# Editing a nanobody against TonB

The target is TonB from Nitratidesulfovibrio, or possibly one domain of it. TonB proteins relay energy from the bacterial inner membrane to transporters in the outer membrane. The site in question combines a short helix, a loop bearing both acidic and basic side chains, and neighboring beta strands.

Target sequence: AAQPGTQWGGPAGVPGVGAQGTGAPGGAGPFGYAVHDVDVRPAVRRRVAPEYPDPARRTGTQGRVVLRLLVDENGHARHVSVLEATPDGIFDQCALDAVTRWSFTPGRRDGKAVPTWVHLPLRFDLTNR

Starting nanobody: QVQLVESGGGLVRTGGSLRLSCAASGSSFSISAMKWYRQAPGLQREWIATITSNGKTRYASSVEGRFTGSRENEETVYLYLNNLEPEDTAVYYCEVDDDDRMPGYWGQGTQVTVSS

The two are predicted to dock like this:
Amino acid sequence: AAQPGTQWGGPAGVPGVGAQGTGAPGGAGPFGYAVHDVDVRPAVRRRVAPEYPDPARRTGTQGRVVLRLLVDENGHARHVSVLEATPDGIFDQCALDAVTRWSFTPGRRDGKAVPTWVHLPLRFDLTNR
Amino acid sequence: QVQLVESGGGLVRTGGSLRLSCAASGSSFSISAMKWYRQAPGLQREWIATITSNGKTRYASSVEGRFTGSRENEETVYLYLNNLEPEDTAVYYCEVDDDDRMPGYWGQGTQVTVSS
Repeated sequence: AAQPGTQWGGPAGVPGVGAQGTGAPGGAGPFGYAVHDVDVRPAVRRRVAPEYPDPARRTGTQGRVVLRLLVDENGHARHVSVLEATPDGIFDQCALDAVTRWSFTPGRRDGKAVPTWVHLPLRFDLTNR
Repeated sequence: QVQLVESGGGLVRTGGSLRLSCAASGSSFSISAMKWYRQAPGLQREWIATITSNGKTRYASSVEGRFTGSRENEETVYLYLNNLEPEDTAVYYCEVDDDDRMPGYWGQGTQVTVSS
């Protein structure tokens, strides 16, 4: 009988098997897996709220940013970039600054932690300050 | 926004079978994989299966050979649970993503209870 996987909470991970396939694109790229190709998706473990930009707070401007980033095997964000921002240029930097300080549970494949590419949406909303 | 509904749970005897379904709906989204998890009381959630958009499947070793996943269409997958044992008793959850976005979307789960 097979054993259950390693414990995790929410969409938290199980023990990973790092598979670095040579000459086998599709599941593993040179920097990591697409999130749909891992068995367990990464999850946010600890987050730090972005600092709301003062001009946006004063004008009541709200928005969203979608980041693209690699969650590495140790649960750190790497290669973070802005994929989409609405409005453009207002929340981009505060989102980047915050997410570099977050930690994640890593993605897992074959029971091992693997680097995993994700898109991370952040909403900037003035209703819960 | 994505809505996700699991169904098909119930009470079965040891050795029995169930078919779970997970249906996603929403105005606009792109599902790349649907994943199944389970959580027994007092334990942490366990990944058990992935069904990708092209129908490929992967299973946790604890269920391989007994559980089979299949994709009916872009929005619906099934998980066939065969040869059930009391240790399979849990709430079964489906998780989907929209264009690789984290976090994934979760349903409220469906209870499976396997009696001796």

All structures and binding effects described here were computed, not measured. Residues are numbered sequentially along each chain, not by an antibody scheme.

In the starting model, the nanobody's S32 and A33 lay against target H36. Binder K35 and W47 hydrogen-bonded to the backbone of the target loop, while binder R58 formed salt bridges with target D39 and D110. From CDR3, E95 and D97 paired with target R41, D100 and M102 made main-chain hydrogen bonds with target H119, and the methionine side chain rested on a nonpolar patch. Each mutant was built on the best design so far, called the parent sequence, and compared with it.

## 1. Mutant P103E

Against the parent sequence, P103E was predicted to win on affinity. This CDR3 proline had no steady contact, and the glutamate only grazed target R41, but the pose shifted. Binder K35, Y37 and D100 gained hydrogen bonds to the backbone of target V35, D39 and H36, respectively, while binder W47 lost its bond to target D39 and its packing on V40. Removing the rigid proline may have let the loop settle differently. P103E was carried forward.

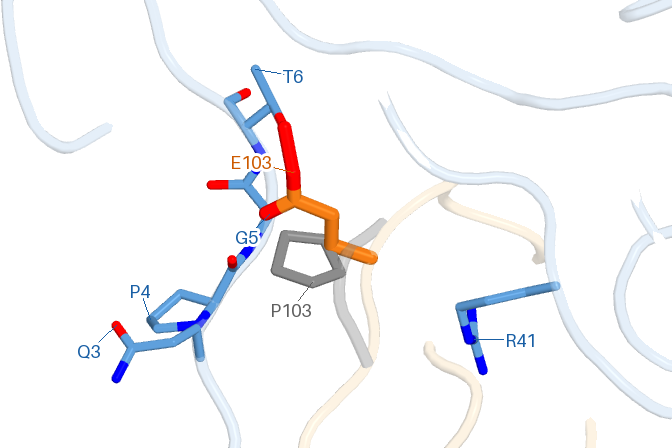
P103E near target Q3 to T6 and R41, with the old side chain gray, the new one orange and target residues blue. These views use one predicted model apiece and draw its polar contacts as dashes; a bond that most other predictions lack is treated as absent in the text.

## 2. Mutant R58Q/D99Y/D100L/E103T

The affinity of R58Q/D99Y/D100L/E103T was estimated to be far lower than that of the parent sequence. No reliable pose emerged, so only the old contacts offer clues. Glutamine cannot reproduce the salt bridges from binder R58 to target D39 and D110, nor leucine the side-chain hydrogen bonding from binder D100 to target H36. Either loss could have contributed.

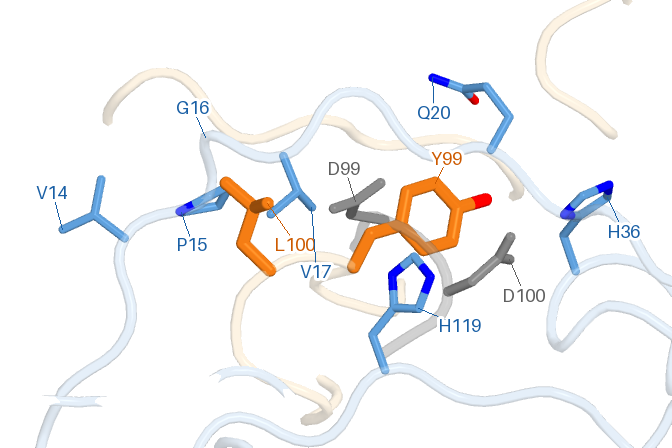
D99Y and D100L overlaid on the parent pose, near target P15, H36 and H119.

## 3. Mutant K35M/T52W/D99I/R101Y

In the model, K35M/T52W/D99I/R101Y appeared to impair binding severely, and the nanobody could not be placed with confidence. Binder K35 had donated hydrogen bonds to the backbone of target V35 and V38, and binder R101 to that of target G13 and V14. Methionine has no side-chain donor, a plausible cost, though inseparable from the other edits.

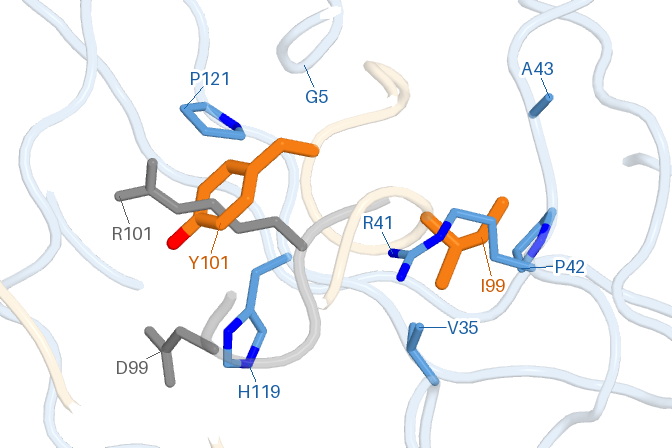
R101Y and D99I overlaid on the parent pose, near target R41, H119 and P121.

## 4. Mutant K35R/R58K

When K35R/R58K was modeled, the complex was destabilized and its geometry became uncertain. Both edits preserved positive charge, in CDR1 facing the target backbone and in CDR2 facing target D39 and D110. The old contacts do not explain the loss, although lysine and arginine differ in reach and hydrogen-bond geometry.

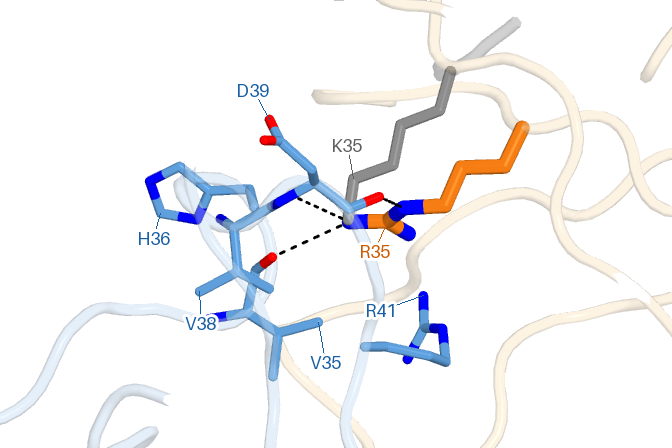
K35R beside target V35, H36, V38, D39 and R41.

## 5. Mutant T52W/D97Y/D98G/D99N

Between T52W/D97Y/D98G/D99N and the parent sequence, the better predicted binder was the parent, by far. The mutant had no trustworthy pose. Binder T52 and D98 had been marginal contacts, but D97 had lain against target V35 and H36 and formed a salt bridge with R41. Losing that charge pair is a likely contributor, and glycine may also have loosened CDR3.

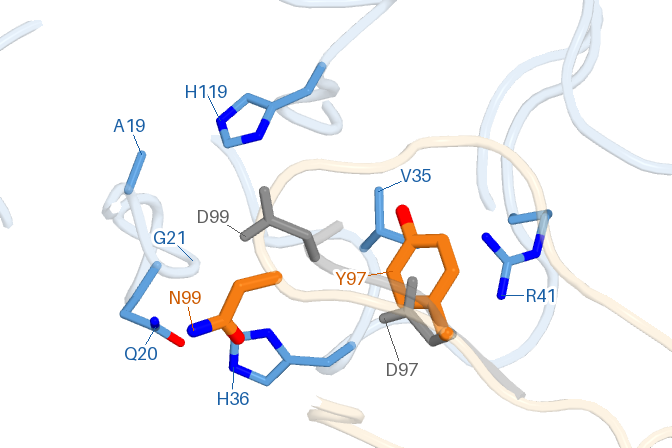
D97Y and D99N overlaid on the parent pose, near target V35, H36, R41 and H119.

## 6. Mutant A33G/D97N/E103D/G104D

What A33G/D97N/E103D/G104D did was lower the predicted affinity sharply, leaving the binding mode unresolved. Asparagine at binder position 97 kept roughly the shape of aspartate without the charge that complemented target R41. Glycine at binder position 33 removed a methyl group beside target H36. These seem likelier causes than the edits at 103 and 104, where the binder had only brushed the target.

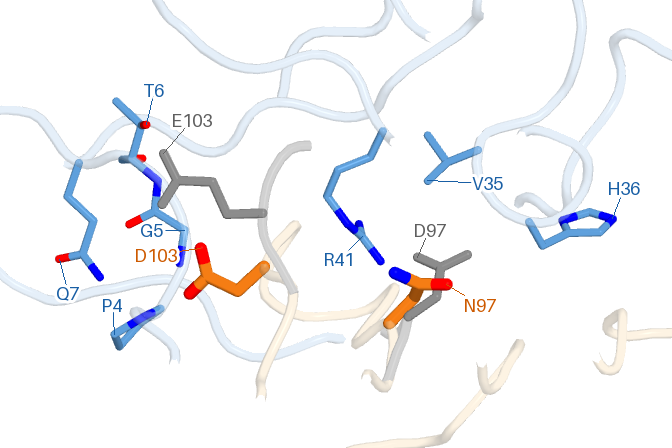
E103D and D97N overlaid on the parent pose, near target P4 to Q7, H36 and R41.

## 7. Mutant R58M/D97I/D100L/Y105K

Against the parent sequence, R58M/D97I/D100L/Y105K lost heavily on predicted affinity and gave no dependable structure. Binder Y105 had made no lasting contact, but the other edits put hydrocarbon-rich side chains in place of the polar partners of target D39, D110, R41 and H36. Covering such groups without satisfying them usually costs energy, and may have done so here.

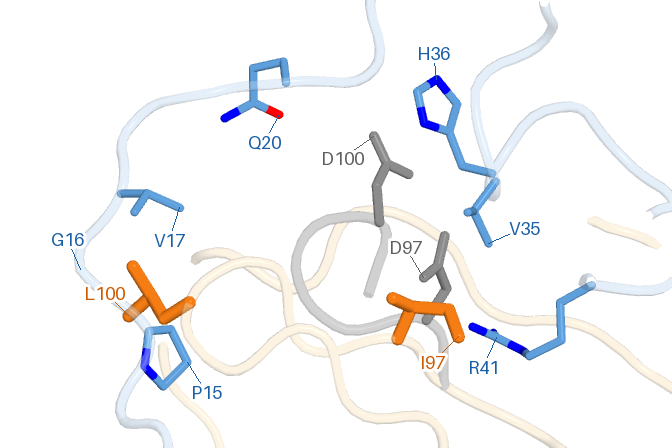
D100L and D97I overlaid on the parent pose, near target V35, H36 and R41.

## 8. Mutant F29L/S32V/T52A/Y105R

The affinity of F29L/S32V/T52A/Y105R was estimated to fall below that of the parent sequence. Of these binder residues, only S32 in CDR1 had made a substantial contact, with target H36. A branched valine might fit poorly there, or replacing the phenylalanine might reshape CDR1, but without a credible pose the cause stayed open.

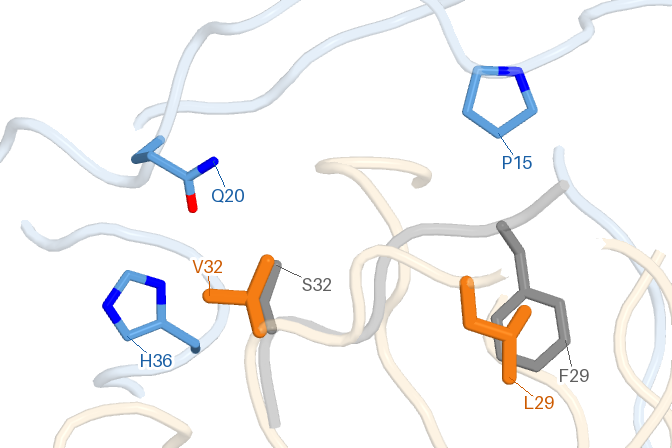
S32V and F29L overlaid on the parent pose, near target P15, Q20 and H36.

## 9. Mutant D100E

D100E appeared to impair modeled binding greatly, and no clear pose was found. The CDR3 aspartate had nestled against target V35 and H36, hydrogen-bonding to both the side chain and backbone of the histidine. Glutamate keeps the charge and adds a methylene, so the extra length presumably disturbed that arrangement in this parent sequence.

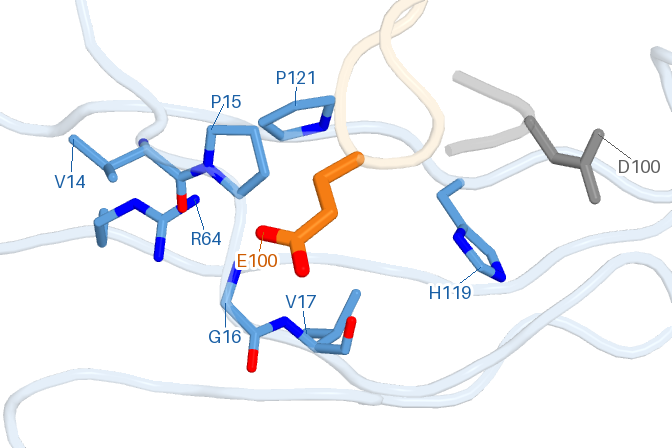
D100E overlaid on the parent pose, near target V14 to V17, R64, H119 and P121.

## 10. Mutant T52R/V96D/D100F/Y105H

When T52R/V96D/D100F/Y105H was modeled, the complex was less stable and its arrangement doubtful. Phenylalanine could not supply the side-chain hydrogen bonds that binder D100 had made to target H36. The other positions had little or no target contact, though an aspartate replacing V96 at the base of CDR3 might have unsettled the nanobody itself.

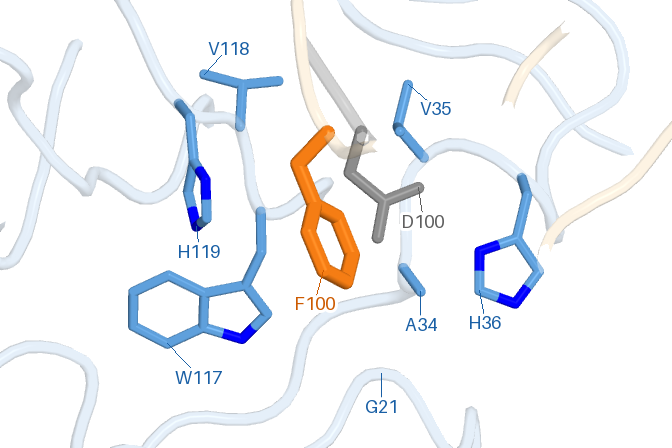
D100F beside target A34 to H36 and W117 to H119.

## 11. Mutant S28N/A33V

Of S28N/A33V and the parent sequence, the parent was predicted to bind much better. In CDR1, S28 had only skimmed target P15, whereas A33 sat directly against target H36. The space may be too tight for valine, but the edits were not separated and the mutant could not be positioned reliably.

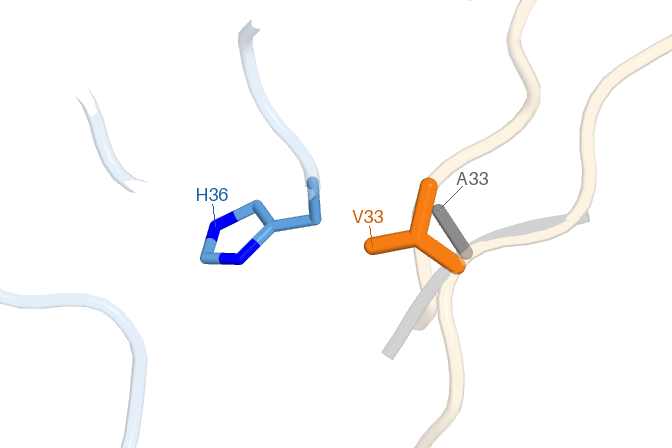
A33V overlaid on the parent pose, next to target H36.

## 12. Mutant R101V/M102D

The computed effect of R101V/M102D was to lower affinity, with no convincing pose. Binder M102 had occupied the patch formed by target P42, A43, F104 and V118, where aspartate would have to shed water with no charged partner in return. Valine also removed the long side chain with which binder R101 had reached the backbone of target G13 and V14. Both edits could have hurt.

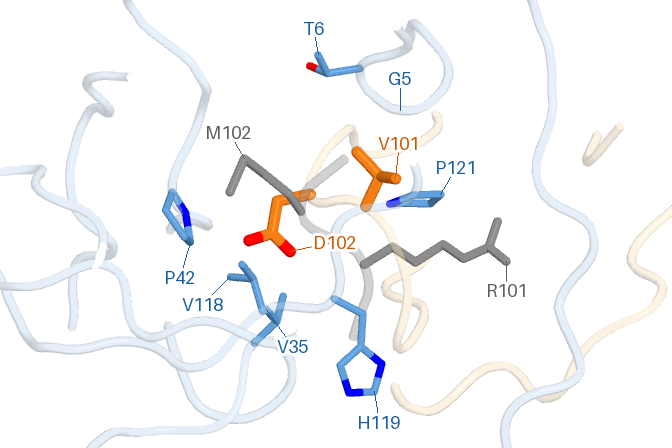
M102D and R101V overlaid on the parent pose, near target P42, V118, H119 and P121.

## 13. Mutant K35R/R58K/D100E/M102I

Against the parent sequence, K35R/R58K/D100E/M102I won on predicted affinity. Binder R35 kept the hydrogen bonds to the backbone of target V35 and V38 and added D39, as suits a broad guanidinium group. Binder K58 preserved the salt bridges, and W47 and T50 replaced Y37 in bonding to the backbone of target D39. Binder E100 let go of target H36 but held its main-chain pairing with H119. Binder I102 covered the same patch as methionine and added a backbone hydrogen bond to target R41.

K35R/R58K and D100E had each been unfavorable in this same parent sequence, so their effects depended on context. Isoleucine may have seated CDR3 in a way that accommodated them, but it was never tested alone. All four edits were carried forward.

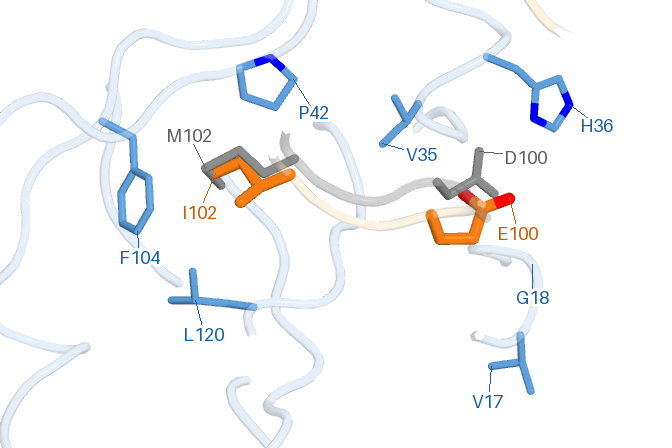
M102I and D100E among target V35, H36, P42, F104 and L120.

## 14. Mutant A33D/I102Y

The affinity of A33D/I102Y was estimated to be far below that of the new parent sequence, and its pose was undetermined. Tyrosine brought a bulky ring and a hydroxyl to the nonpolar patch, while aspartate put a charge where a small alanine had bordered target H36. Either could have been responsible.

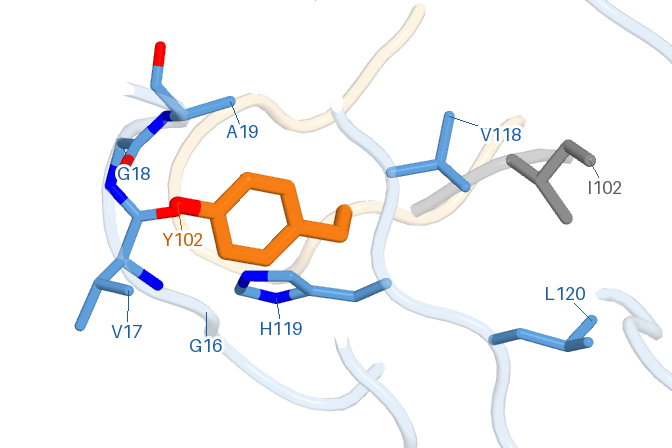
I102Y overlaid on the parent pose, near target G16 to A19 and V118 to L120.

## 15. Mutant D98Y/D99E

D98Y/D99E appeared to improve binding in the model. The old CDR3 aspartates had scarcely touched the target, and neither replacement made a steady contact. Elsewhere, binder E100 gained hydrogen bonds to target H36 and the backbone of V35, and binder Y37 took over from W47 and T50 at the backbone of target D39. The benefit was probably indirect, through loop conformation. Both edits were kept.

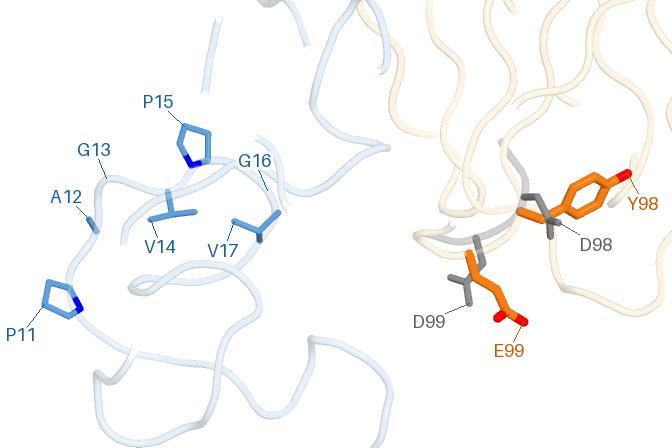
D99E and D98Y near the target stretch from P11 to V17.

## 16. Mutant S30G

When S30G was modeled, the complex was destabilized. Neither residue at this CDR1 position held a contact with the target. The pose moved and binder W47 regained its hydrogen bond to target D39, so the contacts do not account for the loss. Glycine may have made the loop more costly to order.

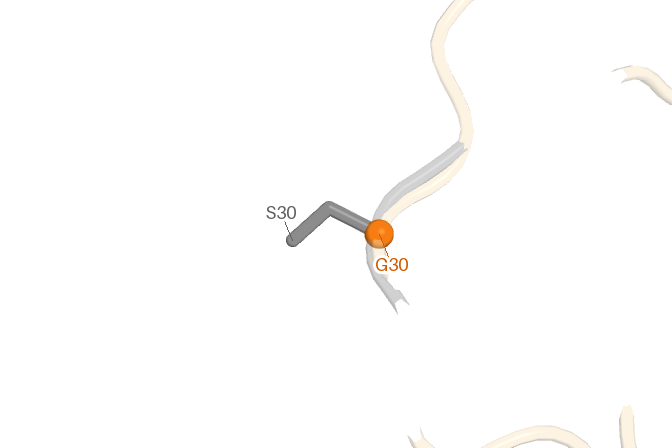
S30G, with no target residue close enough to be drawn.

## 17. Mutant I31R/I102L

Between I31R/I102L and the parent sequence, the better predicted binder was the mutant. In CDR1, R31 just reached target H36, where isoleucine had made no steady contact. Binder L102 retained the backbone hydrogen bonds and the packing against target P42, F104 and V118, but gave up A43 and L120. The pose shifted, with binder W47 and T50 again replacing Y37 at target D39, and binder K58 moving clear of the like-charged target R109. A better leucine fit or reduced repulsion could have helped, but neither edit can be credited alone. Both were kept.

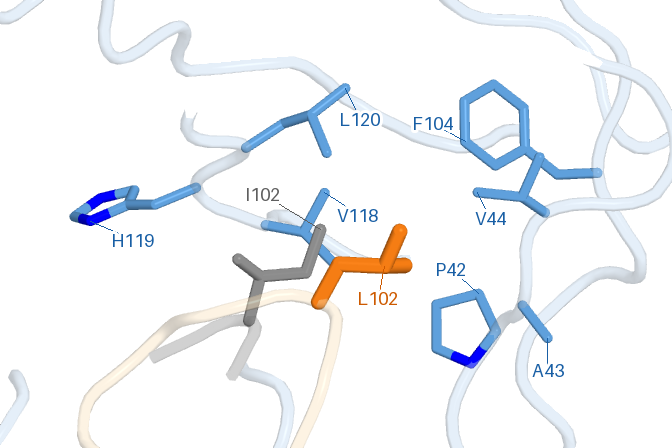
I102L among target P42 to V44, F104 and V118 to L120.

## 18. Mutant L102F

What L102F did was lower the predicted affinity by a large margin. The phenylalanine kept the backbone hydrogen bonds and touched more of the target, adding A43, V44 and L120, while the pose shifted. Since this was a single edit, the ring was presumably too bulky or rigid to sit there without displacing the nanobody. Broader contact need not mean a better fit.

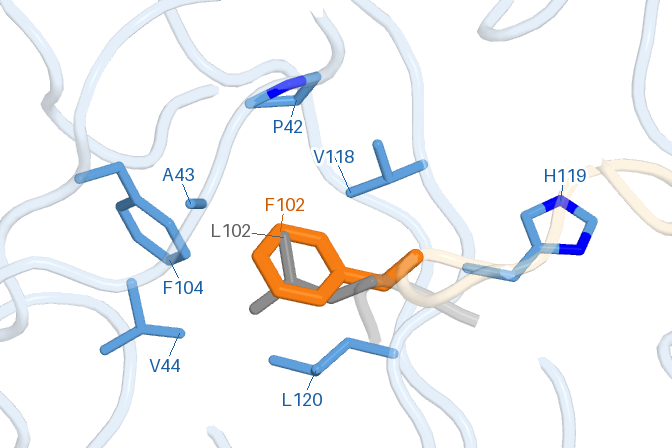
L102F among target P42 to V44, F104 and V118 to L120.

## The best design and what the target wants

Mutant 17 was the best design overall, with a confidently modeled interface and predicted binding far better than at the start. It carried I31R/K35R/R58K/D98Y/D99E/D100E/M102L/P103E.

Final nanobody: QVQLVESGGGLVRTGGSLRLSCAASGSSFSRSAMRWYRQAPGLQREWIATITSNGKTKYASSVEGRFTGSRENEETVYLYLNNLEPEDTAVYYCEVDYEERLEGYWGQGTQVTVSS

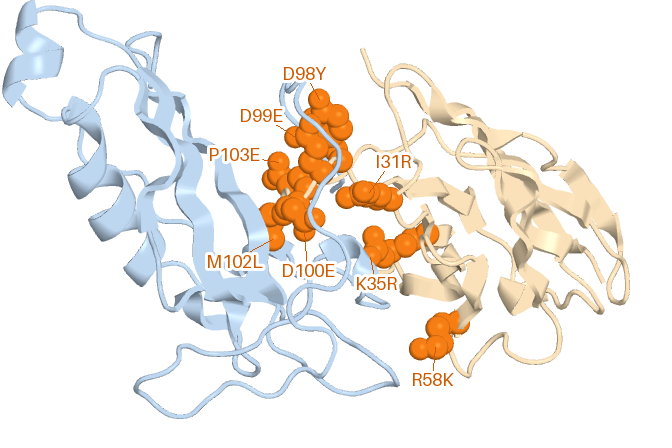
The whole final complex, with the target pale blue, the binder pale orange and side chains that differ from the start as orange spheres.

The predictions favored a CDR3 whose backbone at positions 100 and 102 pairs with target H119, and a medium-sized aliphatic side chain at 102, leucine in the best design, against target P42, F104 and V118. Around that anchor they favored complementary charges: acids at binder 95 and 97 for target R41, a basic hydrogen-bond donor at binder 35 for the backbone of target V35, V38 and D39, and a positive charge at binder 58 for target D39 and D110. Binder W47 and T50 also held target D39 in the best design, and every improved mutant kept alanine at 33 and an acid at 100.

The clearest thing to avoid was phenylalanine at binder 102, and glycine at 30 was also unfavorable on its own. Mutants that put tyrosine or aspartate at 102, replaced A33, or removed the charge at 35, 58, 97 or 100 were all predicted to bind worse, though always alongside other edits. Gains came from binder positions with little direct contact, such as 103 and the pair 98 and 99, and even charge-preserving swaps depended on their companions, so the predictions favored judging such edits in combination.